User: The target is a Cro/C1-type HTH DNA-binding domain-containing protein from Paenibacillaceae.

Target sequence: MPGVRSNLKEIMRAKDPNLSIRQLAKDIDYHFDSVRKMYKDEMVQYPRDLIWRLCKYFNVSPGHFIVAVHEDEDFNQ

Starting nanobody, numbered sequentially along the chain: QVQLVEYGGGSVQAGGYLRLSCVASGSSISIYDIGWYRQAPGKERELVASIDVDGKTYYADSVKGRFTISRDNAKNTVYLQMNSLKPEDTAVYYCAAYDANGESAPYWGQGTQVTVSS

Co-folded model of the target and the binder:
Amino acid sequence: MPGVRSNLKEIMRAKDPNLSIRQLAKDIDYHFDSVRKMYKDEMVQYPRDLIWRLCKYFNVSPGHFIVAVHEDEDFNQ
Amino acid sequence: QVQLVEYGGGSVQAGGYLRLSCVASGSSISIYDIGWYRQAPGKERELVASIDVDGKTYYADSVKGRFTISRDNAKNTVYLQMNSLKPEDTAVYYCAAYDANGESAPYWGQGTQVTVSS
């Protein structure tokens, strides 16, 4: 599906393979359901504050979390 | 709850190939996202590839185009096809199972050694 995807799941796995979204939400002091939506790539609107907290926590820029998906990529699998 | 066992490790020459298997028991692998990790001596465990319950895949830059992850829920198994192997791929390879909602810590296998000689 073309659009924008969240890489939160992949970044968590790369940075801390044992980190749960429950622990992440606690560590960044953010609503669990919002973090879970971003983790599952179900978020329609990305809050500026959530993006900032995640970037600070993982020491990465916003482009690591939110990536464009090109039309040719969304019909695989 | 779920137990994972890795198979298929071994020694190969550079340029060779191996296929790793992550076989699940105690629960269906279909309800888990699966990650393959590797750990070389003196280094931290790193994500190599992952496949979610919907079949969405991810690959580390160091393995893109060389490694392929796939899932066979009927055999309760996730595979890692490793082509064009390099000495830098030498590591213990682990699979990890994550619940699809990400709410708990993962379950780990015991690991399988991959050694790539020049």
């Amino acid at each position: 599906m073309p659009g924008v995807r969240s890489n939160l799941k992949e970044i968590m796995r790369a940075k801390d393979p044992n980190l749960s979204i429950r622990q992440l939400a606690k560590d960044i002091d953010y609503h669990f359901d919002s973090v879970r939506k971003m983790y599952k790539d179900e978020m329609v609107q990305y809050p500026r504050d959530l993006i900032w907290r995640l970037c600070k926590y993982f020491n990465v820029s916003p482009g690591h979390f939110i990536v464009a998906v090109h039309e040719d990529e969304d019909f695989n699998q | 709850q779920v137990q994972l066992v890795e198979y298929g490790g071994g020694s190969v020459q550079a340029g060779g190939y191996l296929r790793l298997s992550c076989v699940a028991s105690g629960s269906s692998i279909s309800i888990y996202d699966i990650g393959w990790y590797r750990q070389a001596p003196g280094k931290e465990r790193e994500l190599v590839a992952s496949i979610d319950v919907d079949g969405k895949t991810y690959y580390a830059d160091s393995v893109k185009g060389r490694f392929t992850i796939s899932r066979d829920n009927a055999k309760n198994t996730v595979y890692l096809q490793m082509n064009s192997l390099k000495p830098e791929d030498t590591a213990v390879y682990y699979c990890a199972a994550y619940d699809a909602n990400g709410e708990s810590a993962p379950y780990w296998g015991q690991g399988t050694q991959v050694t790539v000689s020049s």

Reply: All structures and binding effects here come from computation rather than measurement.

User: What does N101D do in the binder's CDR3?

Reply: N101 hydrogen-bonds to target K40. The mutation is predicted to leave binding about the same, so the starting design remains the parent. D101 forms a salt bridge with K40, but binder D52 now lies near target E10, and their repulsion may offset the gain.

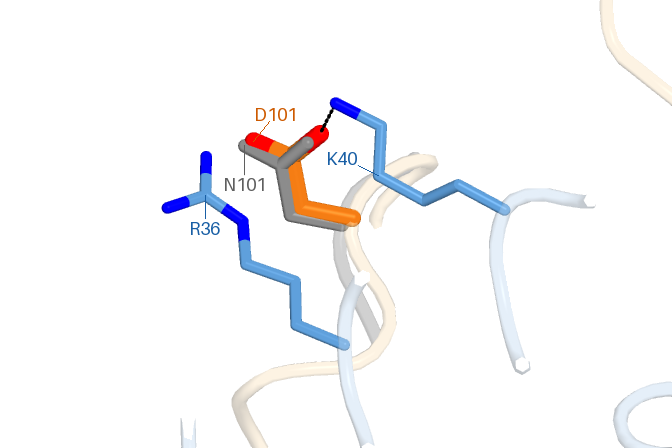
N101D beside target R36 and K40, with the old side chain gray, the new one orange and target residues blue. Only one of the repeated predictions is pictured each time, with dashes for its possible hydrogen bonds; the text counts only contacts that most of the models share.

User: What about Y98E, also in CDR3?

Reply: Y98 rests against target R13 and P17 and hydrogen-bonds to the P17 backbone. Y98E is predicted to boost binding, and this mutant becomes the parent. The nanobody shifts, with E98 lying against target Y39 and hydrogen-bonding to it. Binder D33 trades salt bridges with target K9 and R13 for one with K40, while binder E44 reaches target A14 and pairs with K15. The benefit may come from this whole rearrangement.

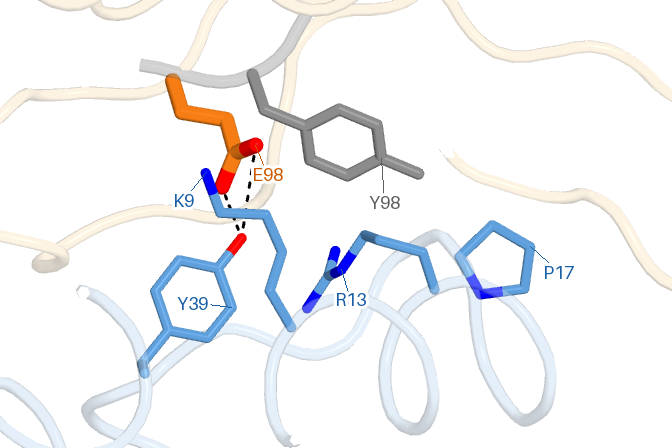
Y98E with target K9, R13, P17 and Y39.

User: How does E98M+A100Q+N101F fare?

Reply: E98 bonds to target Y39, A100 makes a backbone hydrogen bond to target K40, and N101 grazes target F32 and R36. Predicted binding diminishes sharply. The pose moves, putting M98 on target R13 and F101 on target K40, with Q100 making little contact. Losing the parent's salt bridges to target K15 and K40 probably contributes, though no mutation can be singled out.

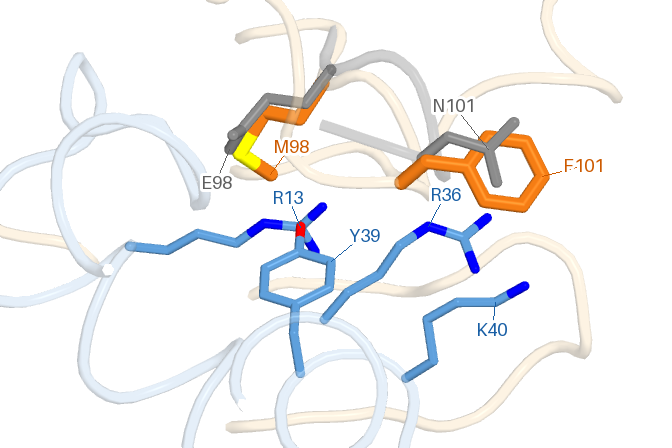
N101F and E98M near target R13, R36, Y39 and K40, with the parent overlaid on the new pose.

User: And S50F+E98L+G102P?

Reply: S50 in CDR2 brushes target K9, E98 engages target Y39, and G102 shares a backbone hydrogen bond with target R22. The combination is predicted to diminish binding greatly. No reliable pose emerges, so explanations are tentative, but leucine cannot replace glutamate's hydrogen bond, and proline restricts the backbone and removes its amide hydrogen.

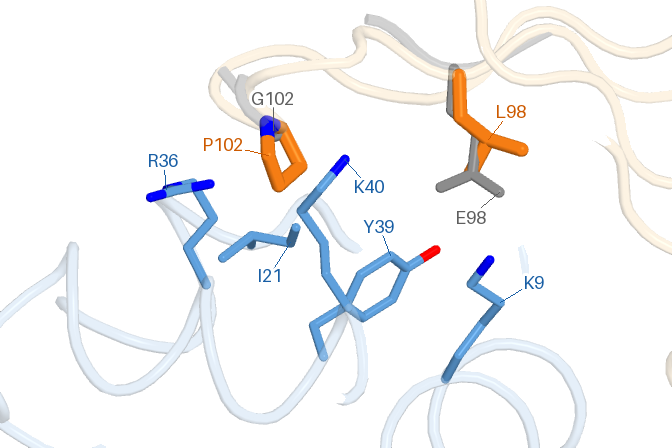
G102P and E98L overlaid on the parent's pose, near target K9, I21, R36, Y39 and K40.

User: What happens with D52E+A100P+N101D?

Reply: D52 in CDR2 has no stable contact, the A100 backbone bonds to target K40, and N101 skims target F32 and R36. Together the mutations are predicted to boost binding, and all three carry forward. E52 forms a salt bridge with target K40, despite nearby target E42. The P100 backbone bonds to R36, while D101 stays peripheral. Glutamate's longer reach and a stiffer loop could both help, but their contributions are not separated.

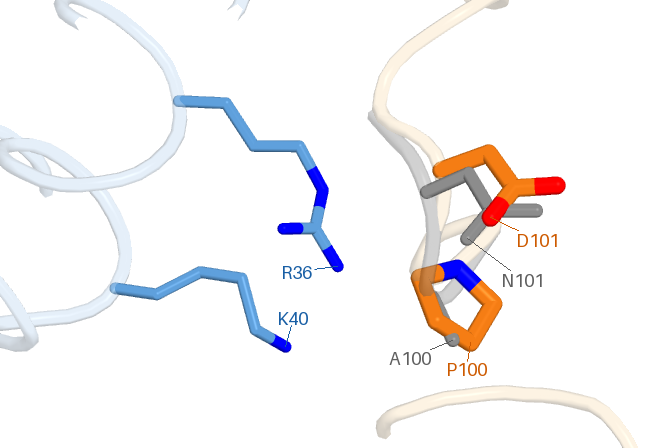
A100P and N101D beside target R36 and K40.

User: Does A105R in CDR3 change anything?

Reply: A105 sits against target N18. Predicted binding is essentially unchanged, and the parent keeps alanine. R105 still rests on N18. Elsewhere, the binder gains contacts with target K9 and R13 but loses hydrogen bonds to E10 and Y39, which may be an even trade.

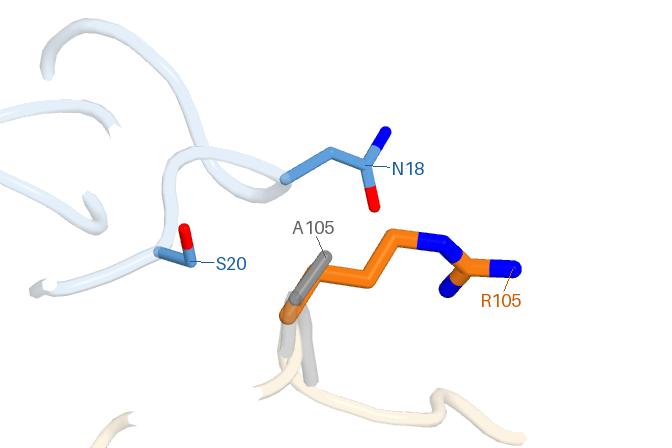
A105R beside target N18 and S20.

User: What about D99R?

Reply: D99, in CDR3, has no consistent partner on the target. The mutation is predicted to boost binding and joins the parent. R99 has no consistent partner either, and binder P106 loses its contact with target N18, so the contacts do not explain the gain.

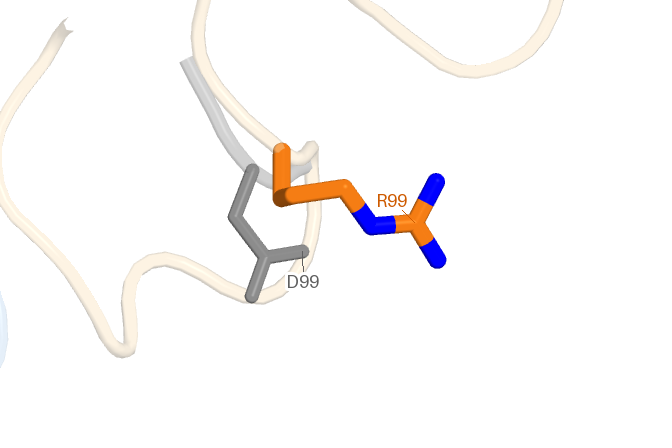
D99R, with no target residue close enough to draw.

User: How does G102A+A105G+P106I compare?

Reply: G102 bonds to the backbone of target R22, while A105 and P106 lean on target N18 and R13, respectively. This mutant is predicted to diminish binding severely. In a shifted pose, A102 meets target I21 and Y39, G105 has no lasting contact, and I106 stays on R13. Binder E52 also loses its bridge to target K40. The loop may need glycine's backbone freedom at 102, although the other mutations could matter too.

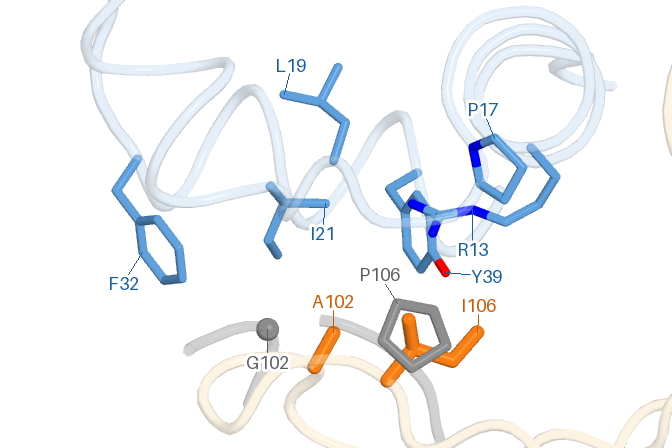
G102A and P106I among target R13, P17, L19, I21, F32 and Y39.

User: And D33E+G102T+E103S?

Reply: Binder D33, in CDR1, pairs with target K40. G102 and E103 hold target R22 through a backbone hydrogen bond and a salt bridge. Binding is predicted to diminish steeply. E33 retains the K40 bridge, though binder E52 loses its own, and T102 and S103 settle against target Y39 and F32, respectively. Giving up both links to R22 is a plausible cause.

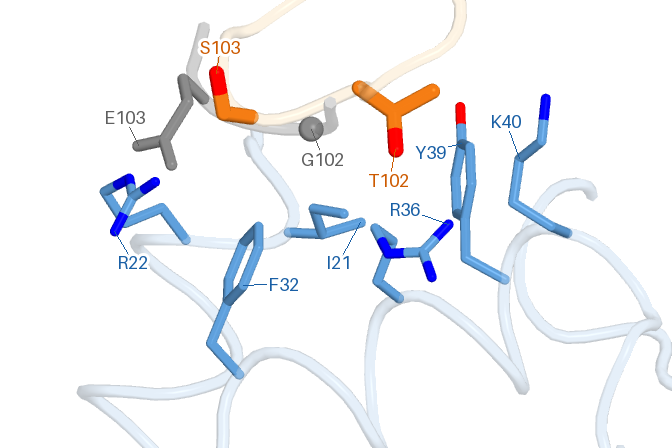
G102T and E103S with target I21, R22, F32, R36, Y39 and K40.

User: What does E98I do alone?

Reply: E98 lies against target Y39 and hydrogen-bonds to it. Isoleucine is predicted to diminish binding greatly. The nanobody repositions, with I98 on target R13, and binder D33 leaves target K40 for R13, recalling the starting design. Since tyrosine and methionine at 98 also sit on R13, glutamate's polar tip probably helps select the parent's pose.

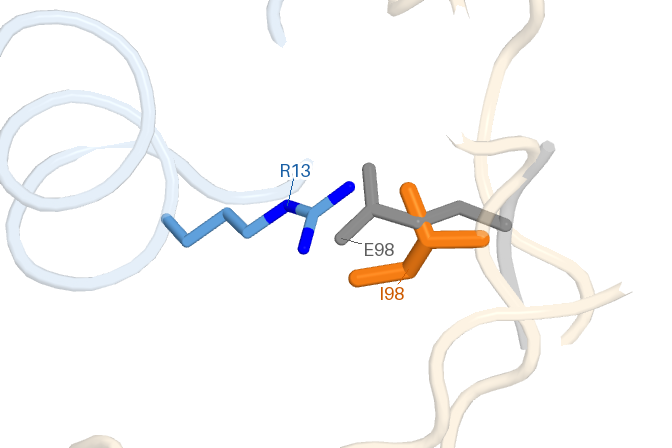
E98I near target R13, with the parent overlaid on the new pose.

User: What about E52N+D101Y+P106E?

Reply: E52 pairs with target K40 near E42, D101 lightly touches target F32 and R36, and P106 rests on target R13. Predicted binding diminishes drastically. The mutant cannot be placed with confidence, so its contacts are unknown. Removing two acids near target R36 and K40 may contribute.

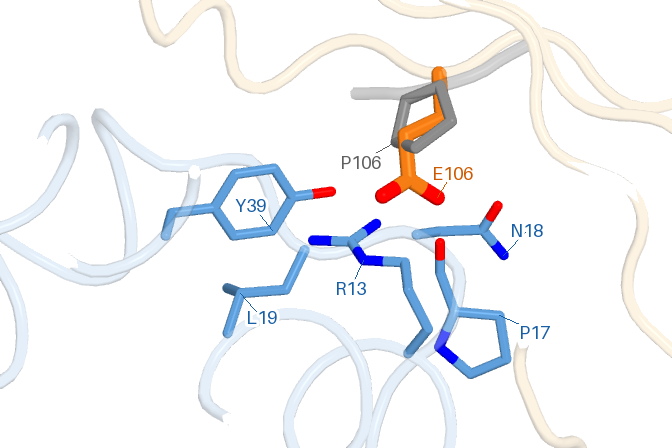
P106E overlaid on the parent's pose, near target R13, P17, N18, L19 and Y39.

User: How does S104Q fare?

Reply: S104 in CDR3 only grazes target S20. Binding is predicted to hold about level, so serine stays. Q104 makes equally little contact, suggesting that this side chain contributes little to the interface.

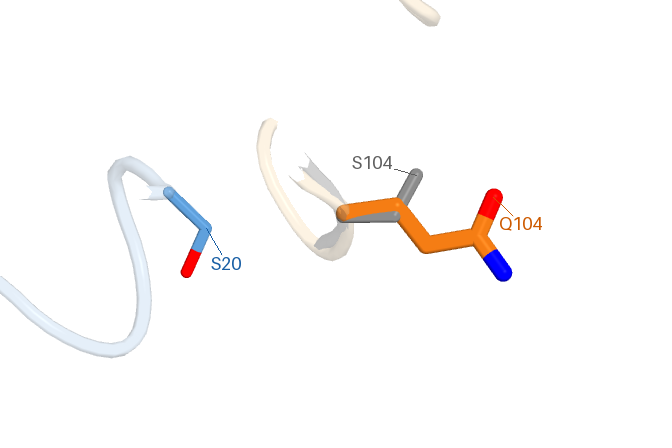
S104Q beside target S20.

User: And D101Y by itself?

Reply: D101 sits at the edge of target F32 and R36. The mutation is predicted to diminish binding sharply. Y101 presses against both, hydrogen-bonds to the target's D33 and makes a backbone bond to R36. However, binder G102 and E103 both lose hold of target R22. Accommodating the ring seems to cost more than its new contacts provide.

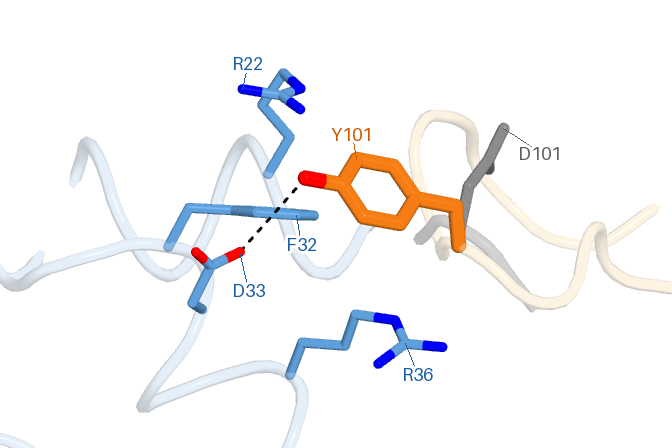
D101Y with target R22, F32, D33 and R36.

User: What does P106V do?

Reply: P106 lies against target R13. Valine is predicted to diminish binding. It only brushes target R13, P17 and N18, while binder G102 loses its bond to target R22 and binder A105 leaves N18. Proline may therefore shape this stretch of CDR3 for its neighbors.

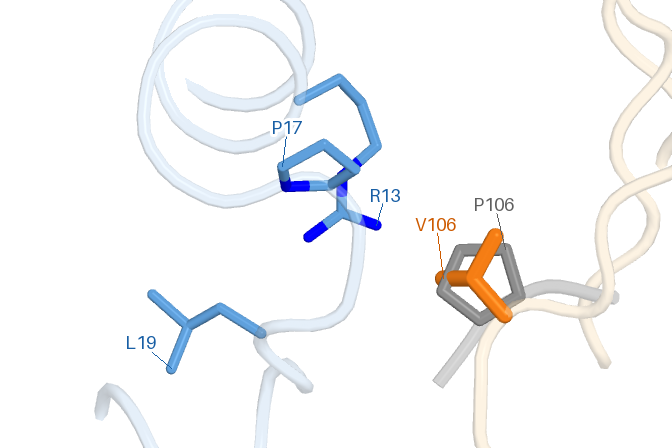
P106V near target R13, P17 and L19.

User: What about D101L?

Reply: D101 has only glancing contact with target F32 and R36. Leucine is predicted to diminish binding greatly. L101 touches them just as lightly, so the contacts do not explain the loss. Considering tyrosine's result too, a small polar residue may suit this spot beside the positively charged R36.

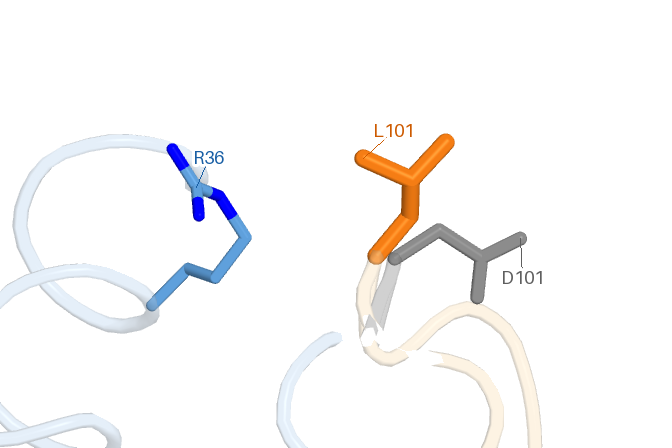
D101L beside target R36.

User: How does Y58L+P100A+P106K compare?

Reply: Y58 in CDR2 rests on target R5 and hydrogen-bonds to target E10. The P100 backbone bonds to target R36, and P106 contacts target R13. Predicted binding diminishes severely, with no dependable pose. Losing the tyrosine hydroxyl, loosening the loop or placing lysine near R13 could each be responsible.

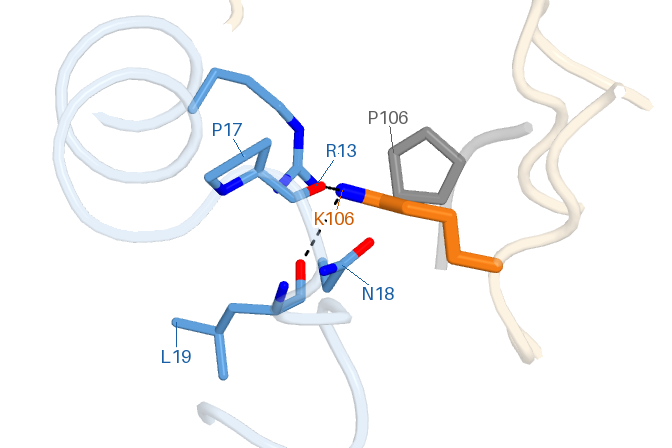
P106K overlaid on the parent's pose, near target R13, P17, N18 and L19.

User: Which design comes out best overall?

Reply: The nanobody carrying D52E+Y98E+D99R+A100P+N101D, a combination predicted to boost binding greatly over the start.

Its sequence: QVQLVEYGGGSVQAGGYLRLSCVASGSSISIYDIGWYRQAPGKERELVASIEVDGKTYYADSVKGRFTISRDNAKNTVYLQMNSLKPEDTAVYYCAAERPDGESAPYWGQGTQVTVSS

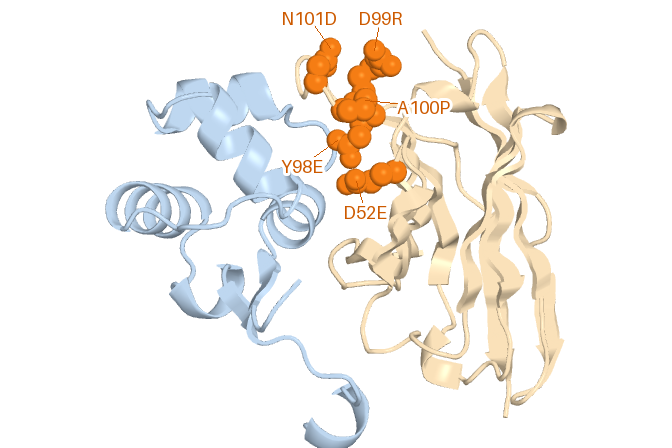
The final complex, with the target pale blue, the binder pale orange and side chains that differ from the start as orange spheres.

User: What does this target want from a binder?

Reply: The predictions favor acidic side chains facing the target's basic ones: binder D33 and E52 at target K40, E44 at target K15, and E103 at target R22. Glutamate at binder position 98, against target Y39, has the clearest support from single mutations.

In CDR3, they also favor a small polar residue at 101, proline at 106 and, for unclear reasons, arginine at 99. Proline at 100 and glycine at 102 provide backbone hydrogen bonds, though their support comes only from combined mutations. Binder Y37, L47, Y58 and W108 supply aromatic or nonpolar surfaces, while 104 tolerates glutamine and 105 tolerates arginine.

The predictions argue against hydrophobic residues at 98, bulky hydrophobic or aromatic ones at 101, and loop changes that release target R22, even when they add contacts elsewhere.